# Sequence changes in an antibody Fv designed against protein ninH

The target is protein ninH from a Salmonella phage, with the sequence: MTHTVKTIPDMLIETYGNQTEVARRLSCHRNTVRRYLYDKEARYHAIVNGVLMIHQGGRGIYDRNQH

The starting Fv, its heavy and light chains each numbered sequentially, is: VH: EVQLVESGGGLVQPGGSLRLSCAASGFTYKDSEDNWVRQAPGKGLEWVGEIFKILGFKTTHYAESVKGRFTISRDDSKNSLYLQMNSLKTEDTAVYYCAREELPDPTGEQNPYYEMPWGQGTTVTVSS VL: DIVMTQTPLSLSVTPGQPASISCKSSQSLYTSDGYHYVNWVLQKPGQSPQRLIYEASKKDSGVPDRFSGSGSGTDFTLKISRVEAEDVGVYYCMQDLDFWTFGQGTKLEIK

Folding the sequences together gives this model.
């Protein structure tokens, strides 16, 4: 038994940028996909065995233009 | 700051074609959602469509009223957004705006970088 | 399509008095990610639209403190605590959960 860990950027690459398809696979909205677009190091979310998990702690000022 | 300027509006007969441009200037261009919104004379705002660029990929979506007739594209080298309008109808008469929606903030706090600039609009008149 | 319904469609207010605009959506705009995907947009006479409020209650930069947004689920409200002459225009609620949909607009005038 293995466990897979992905990020939303990983799934966007797999779907050729199809945010609607990523949202469908994760049972979330496309705005959630857009919110974690730059979180390739899984600081604010992770996808574990296809299930989206959102980190609720450690929130602060975030400048996505600096990442 | 990002500034958006639309151009290419004019008078056209039903069945005709017109191409609108939206030139962006200001700071660096990043993954974003670009939208076209129109406003018929004396009416409210109506969403026309979007182009979404993410990680080098581009996808488009359209309002049902324009699907199959309008095409949105983007030229990153010119930092410009386009709306190709074909098979124009009198009900397409409107001021057309471009607007950019910056991506939402994962922290949930108010974020000065989450902006929605709008252009000043360009007028399209479709009449016989 | 998500339908946004505004009331009232027209509002005439004495300067210094409060104003309140209601917006109802045909489905919930609150998602499991914890956010409300509702914006308030103002179009002043002869100008382009400008966003005032995003995520139901967060003010854009430069928006006066007299503006506030509230609500949850399908019911949202924009309030102006003390209307000024510069506030005239048409106010739209807008959802950005599933593409964009605008309400019909509320025209605010000074009496």
């Amino acid at each position: 038994m293995t466990h897979t860990v992905k990020t939303i950027p990983d799934m966007l690459i797999e779907t050729y940028g199809n945010q609607t398809e990523v949202a469908r696979r994760l049972s979330c909205h496309r705005n959630t996909v857009r919110r974690y677009l730059y979180d390739k190091e899984a600081r604010y979310h992770a996808i574990v065995n296809g299930v989206l998990m959102i980190h609720q702690g450690g929130r602060g000022i975030y400048d996505r233009n600096q990442h | 700051e990002v500034q958006l300027v639309e151009s290419g509006g004019g008078l056209v007969q039903p069945g005709g074609s017109l191409r609108l441009s939206c030139a962006a200037s200001g700071f660096t261009y990043k993954d974003s959602e670009d939208n076209w919104v129109r406003q018929a004379p004396g009416k409210g705002l109506e969403w026309v469509g979007e182009i979404f660029k993410i990680l080098g990929f581009k996808t488009t979506h359209y309002a049902e009223s324009v699907k199959g007739r309008f095409t949105i594209s983007r030229d990153d080298s010119k930092n410009s957004l386009y709306l190709q309008m074909n098979s124009l109808k009198t009900e397409d008469t409107a001021v057309y705006y471009c607007a950019r929606e910056e991506l939402p903030d994962p922290t949930g706090e108010q974020n000065p970088y989450y902006e929605m600039p709008w252009g000043q609009g360009t007028t399209v008149t479709v009449s016989s | 399509d998500i339908v946004m319904t505004q009331t009232p469609l027209s509002l005439s207010v004495t300067p210094g008095q409060p104003a309140s605009i209601s917006c109802k959506s045909s489905q919930s705009l609150y998602t499991s990610d914890g956010y409300h995907y509702v914006n308030w947009v103002l179009q002043k006479p002869g100008q382009s639209p400008q966003r005032l409020i995003y995520e139901a209650s967060k003010k854009d930069s430069g928006v006066p403190d007299r503006f506030s947004g509230s609500g949850s689920g399908t019911d949202f409200t924009l309030k102006i605590s003390r209307v000024e002459a510069e506030d005239v225009g048409v106010y739209y609620c807008m959802q950005d959960l599933d593409f964009w949909t605008f309400g019909q607009g509320t025209k605010l005038e000074i009496k």

The structures and binding effects described here, however credible, are computed and have not been measured.

1. Light D33Y is computed to be unfavorable, so the starting design remains the template, the best design so far. In CDR-L1, Asp33 rests against target Thr32 and hydrogen-bonds to it. With tyrosine, the complex cannot be modelled reliably, which suggests that a small, acidic side chain suits this site better than a bulky ring.

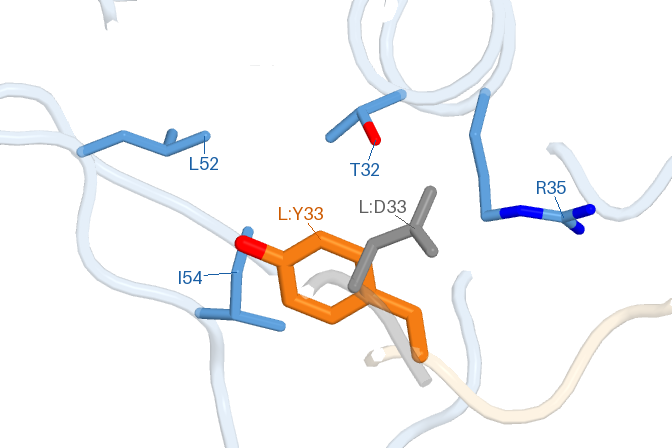
Light D33Y with target Thr32, Arg35, Leu52 and Ile54, showing the old side chain in gray, the new in orange and the target residues in blue. Each close-up shows one of several predicted models, with close polar atoms joined by dashes; the text counts only contacts that most of the models share.

2. Light L97I and D98E, both in CDR-L3, are predicted to boost binding and enter the template. Ile97 lies against target His29 as the leucine did, and neither acid at position 98 holds a steady contact. Nearby, light Asp96 gains a salt bridge and a backbone hydrogen bond to target Arg34. The benefit may therefore be indirect, and it cannot be assigned to either change alone.

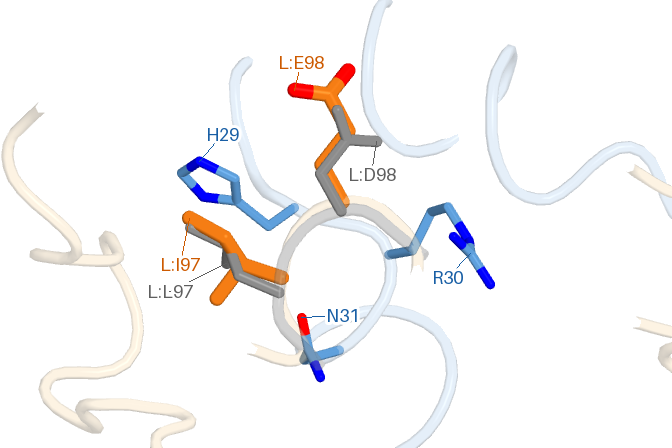
Light L97I and D98E beside target His29, Arg30 and Asn31.

3. Heavy K58L with heavy P106A is level with the template by the score and is not kept. Position 58 in CDR-H2 has no lasting contact in either form. In CDR-H3, Pro106 meets target Tyr36 and Tyr44, whereas Ala106 meets Tyr38 in a shifted pose. Further heavy-chain contacts with target Tyr38 apparently offset losses at Leu37 and Arg35.

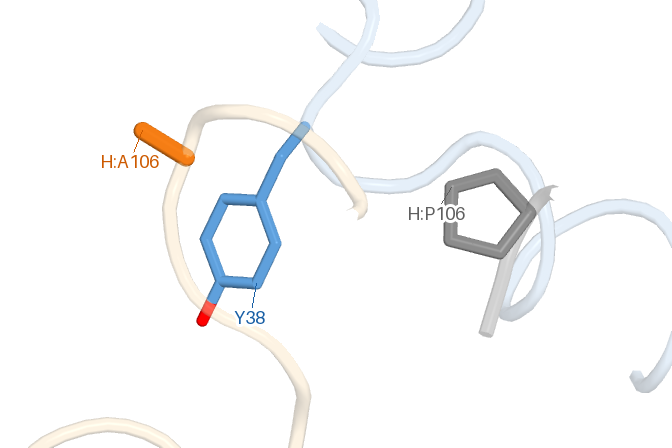
Heavy P106A with target Tyr38, the old binder superimposed on the new pose.

4. Combining heavy L103I with light Y35V is predicted to diminish binding, and the template stands. Leu103 in CDR-H3 contacts target Arg34, Leu37 and Tyr38, while Tyr35 in CDR-L1 lies against target Arg35. The beta-branched replacements may fit these surfaces less well, but the candidate yields no trustworthy structure to show which is responsible.

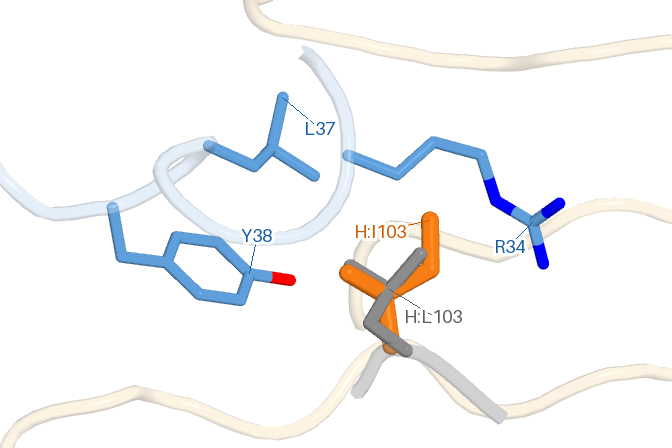
Heavy L103I among target Arg34, Leu37 and Tyr38.

5. The candidate carrying heavy L55Y and Y114G is far superior by the score and becomes the template. In CDR-H2, Leu55 touches target Leu12 and Leu37. Tyr55 reaches across target Pro9, Leu12, Ile13 and Lys40 and hydrogen-bonds to the Leu37 backbone, as suits a ring with a polar tip on a largely nonpolar patch. This is a plausible source of the gain, although the pose also shifts, and Gly114 in CDR-H3, which grazes target Arg64 where tyrosine had no stable contact, may contribute.

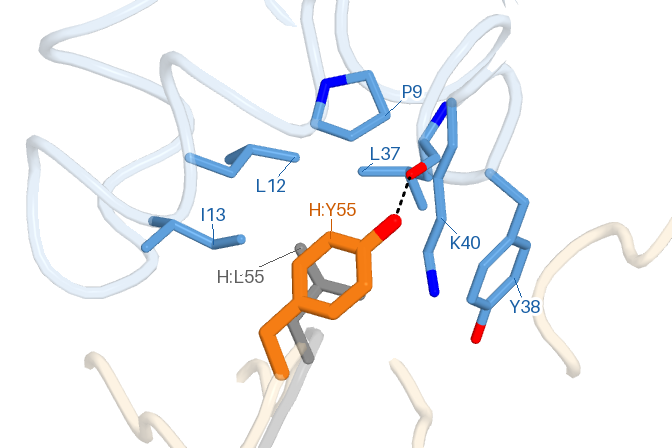
Heavy L55Y with target Pro9, Leu12, Ile13, Leu37, Tyr38 and Lys40.

6. Heavy E102D is computed to be neutral and is set aside. The CDR-H3 glutamate only brushes target Arg34, and the shorter aspartate brushes Arg34 and Arg64, so neither acid seems important here. Heavy Leu103 gains contacts with target Tyr38 and Arg64, while heavy Ile54 and Pro106 lose some packing.

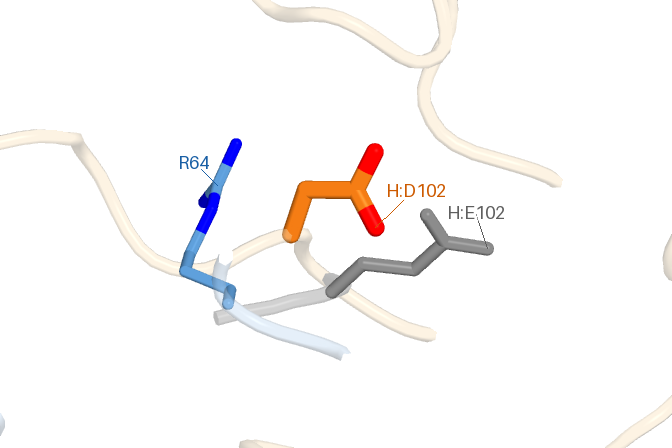
Heavy E102D near target Arg64, the old binder overlaid on the new pose.

7. Pairing heavy E33L with heavy E102D leaves predicted binding about the same, and neither is retained. Glu33 in CDR-H1 forms salt bridges with target Arg30 and Arg34. Leu33 merely leans on Arg34, and Asp102 has no consistent partner. The shifted pose may compensate through new contacts, including a hydrogen bond from heavy Glu50 to target Gln19.

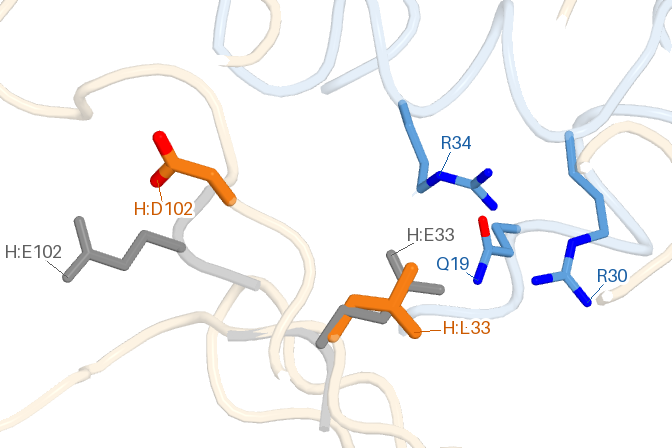
Heavy E33L and E102D with target Gln19, Arg30 and Arg34.

8. Heavy Y113P is computed to be slightly favorable and joins the template. This CDR-H3 tyrosine skims target Arg64, while proline makes no persistent contact. Target Arg30 exchanges its salt bridge with heavy Glu50 for one with light Asp96. Proline might stiffen the loop usefully, but its own contacts do not explain the gain.

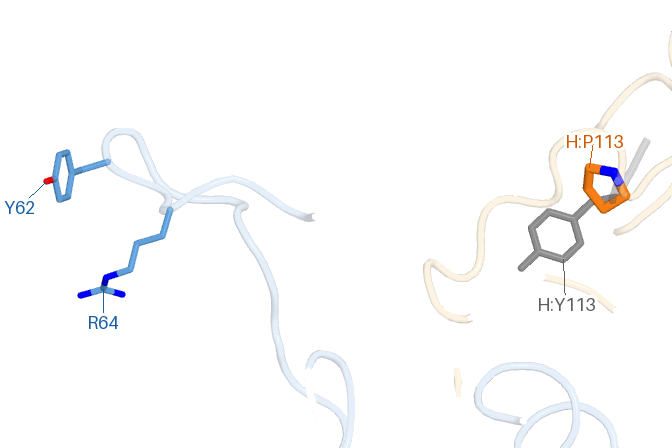
Heavy Y113P near target Tyr62 and Arg64.

9. With heavy F52L and light Y37H, the candidate is inferior by the score and is dropped. Phe52 in CDR-H2 sits against target Gln19 and Leu37, whereas leucine scarcely reaches Gln19 and Arg30. In CDR-L1, His37 keeps the contact with target Asn31 and hydrogen-bonds to it, but loses the tyrosine's bond to Arg35. The pose shifts, and lost aromatic packing at heavy position 52 is one possible cause of the decline.

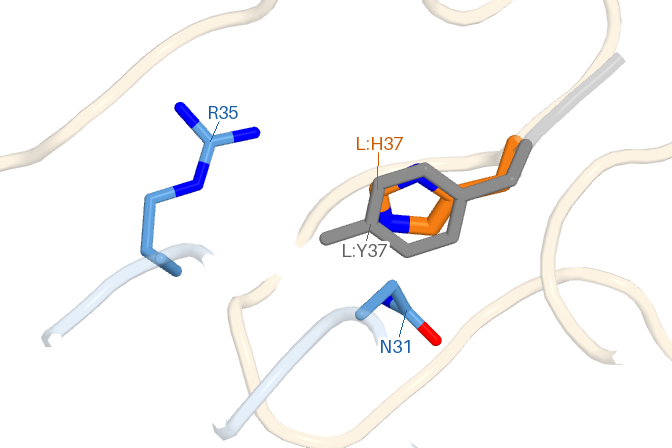
Light Y37H with target Asn31 and Arg35.

10. Heavy P104I together with light Y37A is predicted to boost binding slightly, and both are carried forward. Position 104 in CDR-H3 only grazes target Tyr38 before and after. Light Ala37 gives up the bond to target Arg35 and most contact with Asn31, so the tyrosine appears dispensable here. The gain may arise elsewhere, as heavy Leu103 and Asp105 settle against target Tyr38 and heavy Glu50 takes over target Arg30 from heavy Glu33.

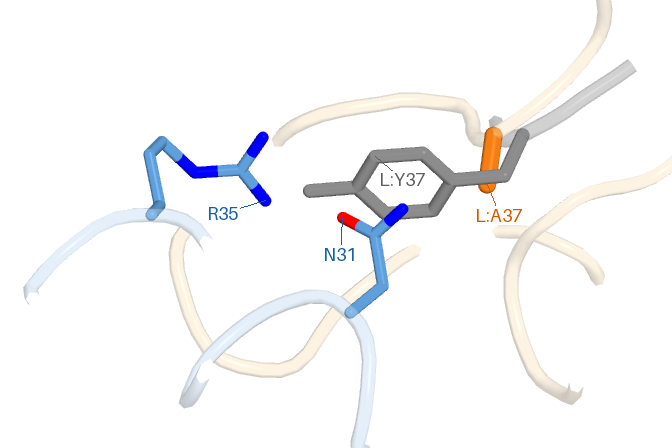
Light Y37A with target Asn31 and Arg35.

11. Light S32A is equivalent by the score, so the template keeps serine. Ser32 in CDR-L1 contacts target Cys28 and Thr32 and hydrogen-bonds to His29 and Thr32, while alanine makes only glancing contacts. Either these bonds contribute little, or new ones from heavy Asn111 to the backbone of target Arg34 and Arg35 make up for them.

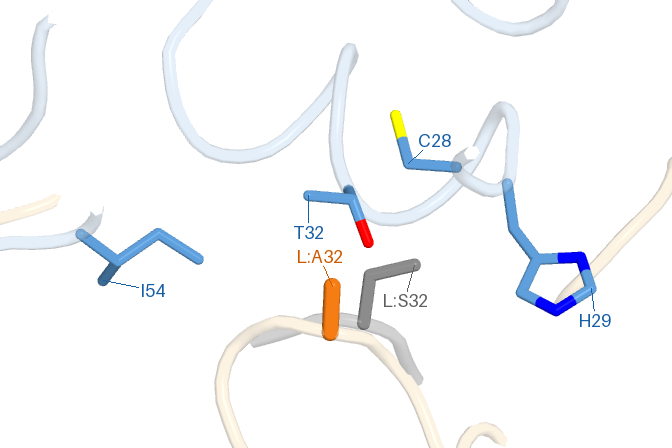
Light S32A beside target Cys28, His29, Thr32 and Ile54.

12. For light F99Q in CDR-L3, the computed effect is negligible, and the change is not adopted. Glutamine lies against target Arg30 as phenylalanine does, suggesting that this contact needs no aromatic ring. Heavy Glu33 regains its salt bridge to that arginine, while light Ser32 loses some contacts.

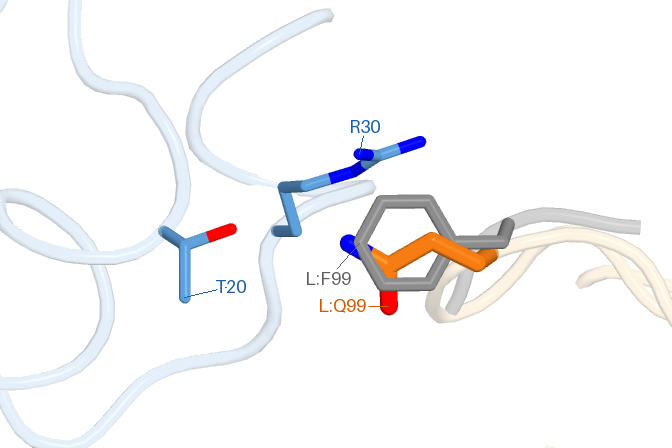
Light F99Q with target Thr20 and Arg30.

13. Light I97A is predicted neither to boost nor to diminish binding, and isoleucine stays. Alanine still touches target His29 but lacks the backbone hydrogen bond that Ile97 now makes with target Asn31. As the pose shifts, heavy Glu33 engages target Gln19 and Arg30, perhaps balancing the loss. Bulk at light position 97 seems unnecessary.

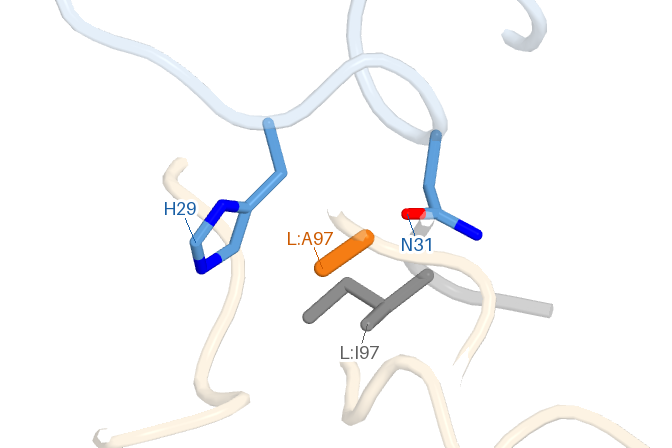
Light I97A beside target His29 and Asn31.

14. Light Y35V, this time alone, is computed to be neutral and is not taken up. Valine preserves the tyrosine's packing against target Arg35. This points to heavy L103I as the likelier liability in candidate 4, though the template has changed since then.

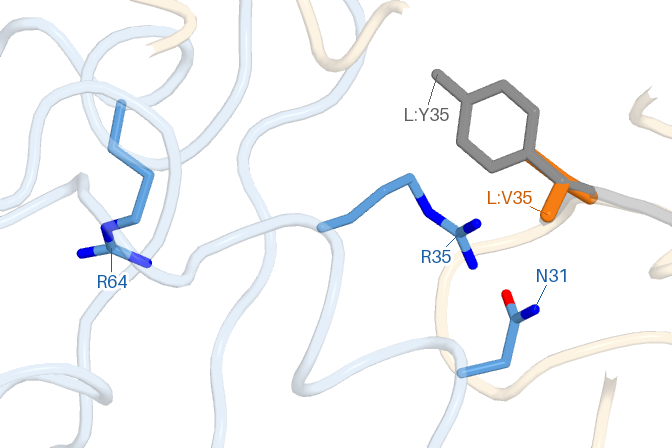
Light Y35V with target Asn31, Arg35 and Arg64.

15. Light S32Y is predicted to boost binding and gives a new template. Tyrosine gives up the serine's hydrogen bonds to target His29 and Thr32, keeps contact with Cys28, and extends to target Leu52 and Ile54, hydrogen-bonding to the Leu52 backbone. Light Asp96 and Glu98 also gain hydrogen bonds. Since alanine here was neutral, the advantage probably comes from reaching these nonpolar strand residues.

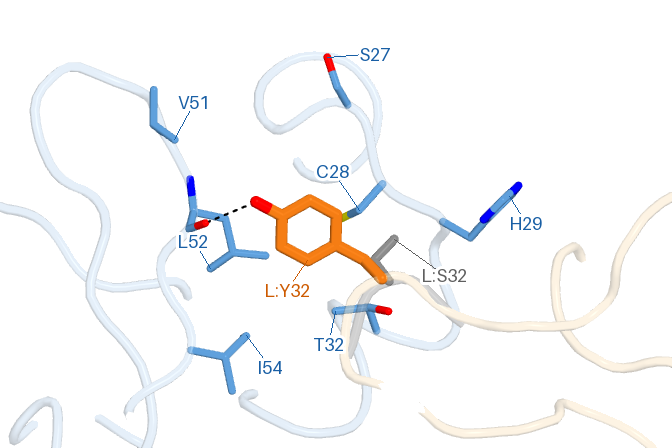
Light S32Y with target residues including Cys28, His29, Thr32, Leu52 and Ile54.

16. Light E98Q roughly ties with the template by the score, so glutamate remains. Glu98 now rests against target His29 and Arg30 and bonds to the Arg30 backbone, whereas glutamine hardly reaches Arg30. New backbone hydrogen bonds from heavy Glu109 to target Tyr44 and from light Tyr32 to target His29 may offset this.

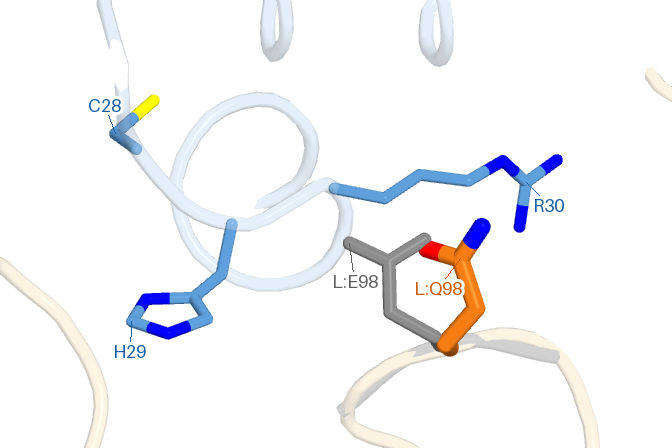
Light E98Q near target Cys28, His29 and Arg30.

The best design overall is candidate 15, which is far superior to the start by the score and has a confidently predicted interface. It carries heavy L55Y, P104I, Y113P and Y114G, and light S32Y, Y37A, L97I and D98E.

Its sequence is: VH: EVQLVESGGGLVQPGGSLRLSCAASGFTYKDSEDNWVRQAPGKGLEWVGEIFKIYGFKTTHYAESVKGRFTISRDDSKNSLYLQMNSLKTEDTAVYYCAREELIDPTGEQNPPGEMPWGQGTTVTVSS VL: DIVMTQTPLSLSVTPGQPASISCKSSQSLYTYDGYHAVNWVLQKPGQSPQRLIYEASKKDSGVPDRFSGSGSGTDFTLKISRVEAEDVGVYYCMQDIEFWTFGQGTKLEIK

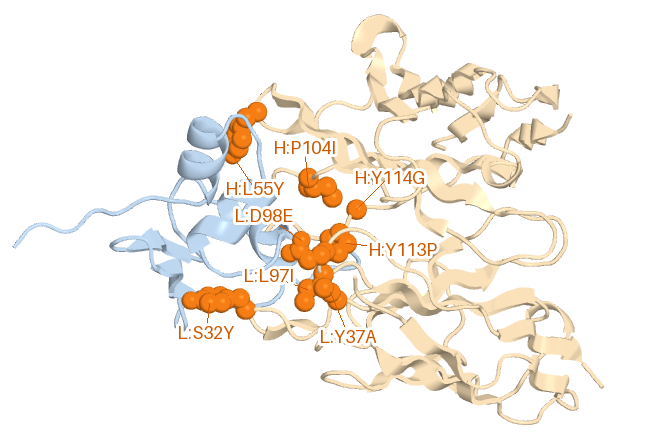
The whole final complex, with the target in pale blue, the binder in pale orange and the side chains that differ from the start as orange spheres.

Against ninH, the predictions favor tyrosines that cover nonpolar patches while hydrogen-bonding to the target backbone. Light Tyr32 does this at target Leu52 and Ile54. Heavy Tyr55, introduced only alongside Y114G, does so around target Pro9, Leu12, Ile13 and Leu37. Hydrophobic side chains at heavy positions 52, 54 and 103 cover target Leu37 and Tyr38. Acids meet the target's arginines, with heavy Glu50 at Arg30, heavy Glu33 and Glu101 at Arg34, and light Asp33 and Glu55 at Arg35, although heavy Glu33 appears replaceable.

The predictions tolerate smaller side chains at light positions 35 and 97, and glutamine at light 98 or 99. They disfavor tyrosine in place of light Asp33 and, less certainly because the changes were paired, leucine at heavy 52 and isoleucine at heavy 103.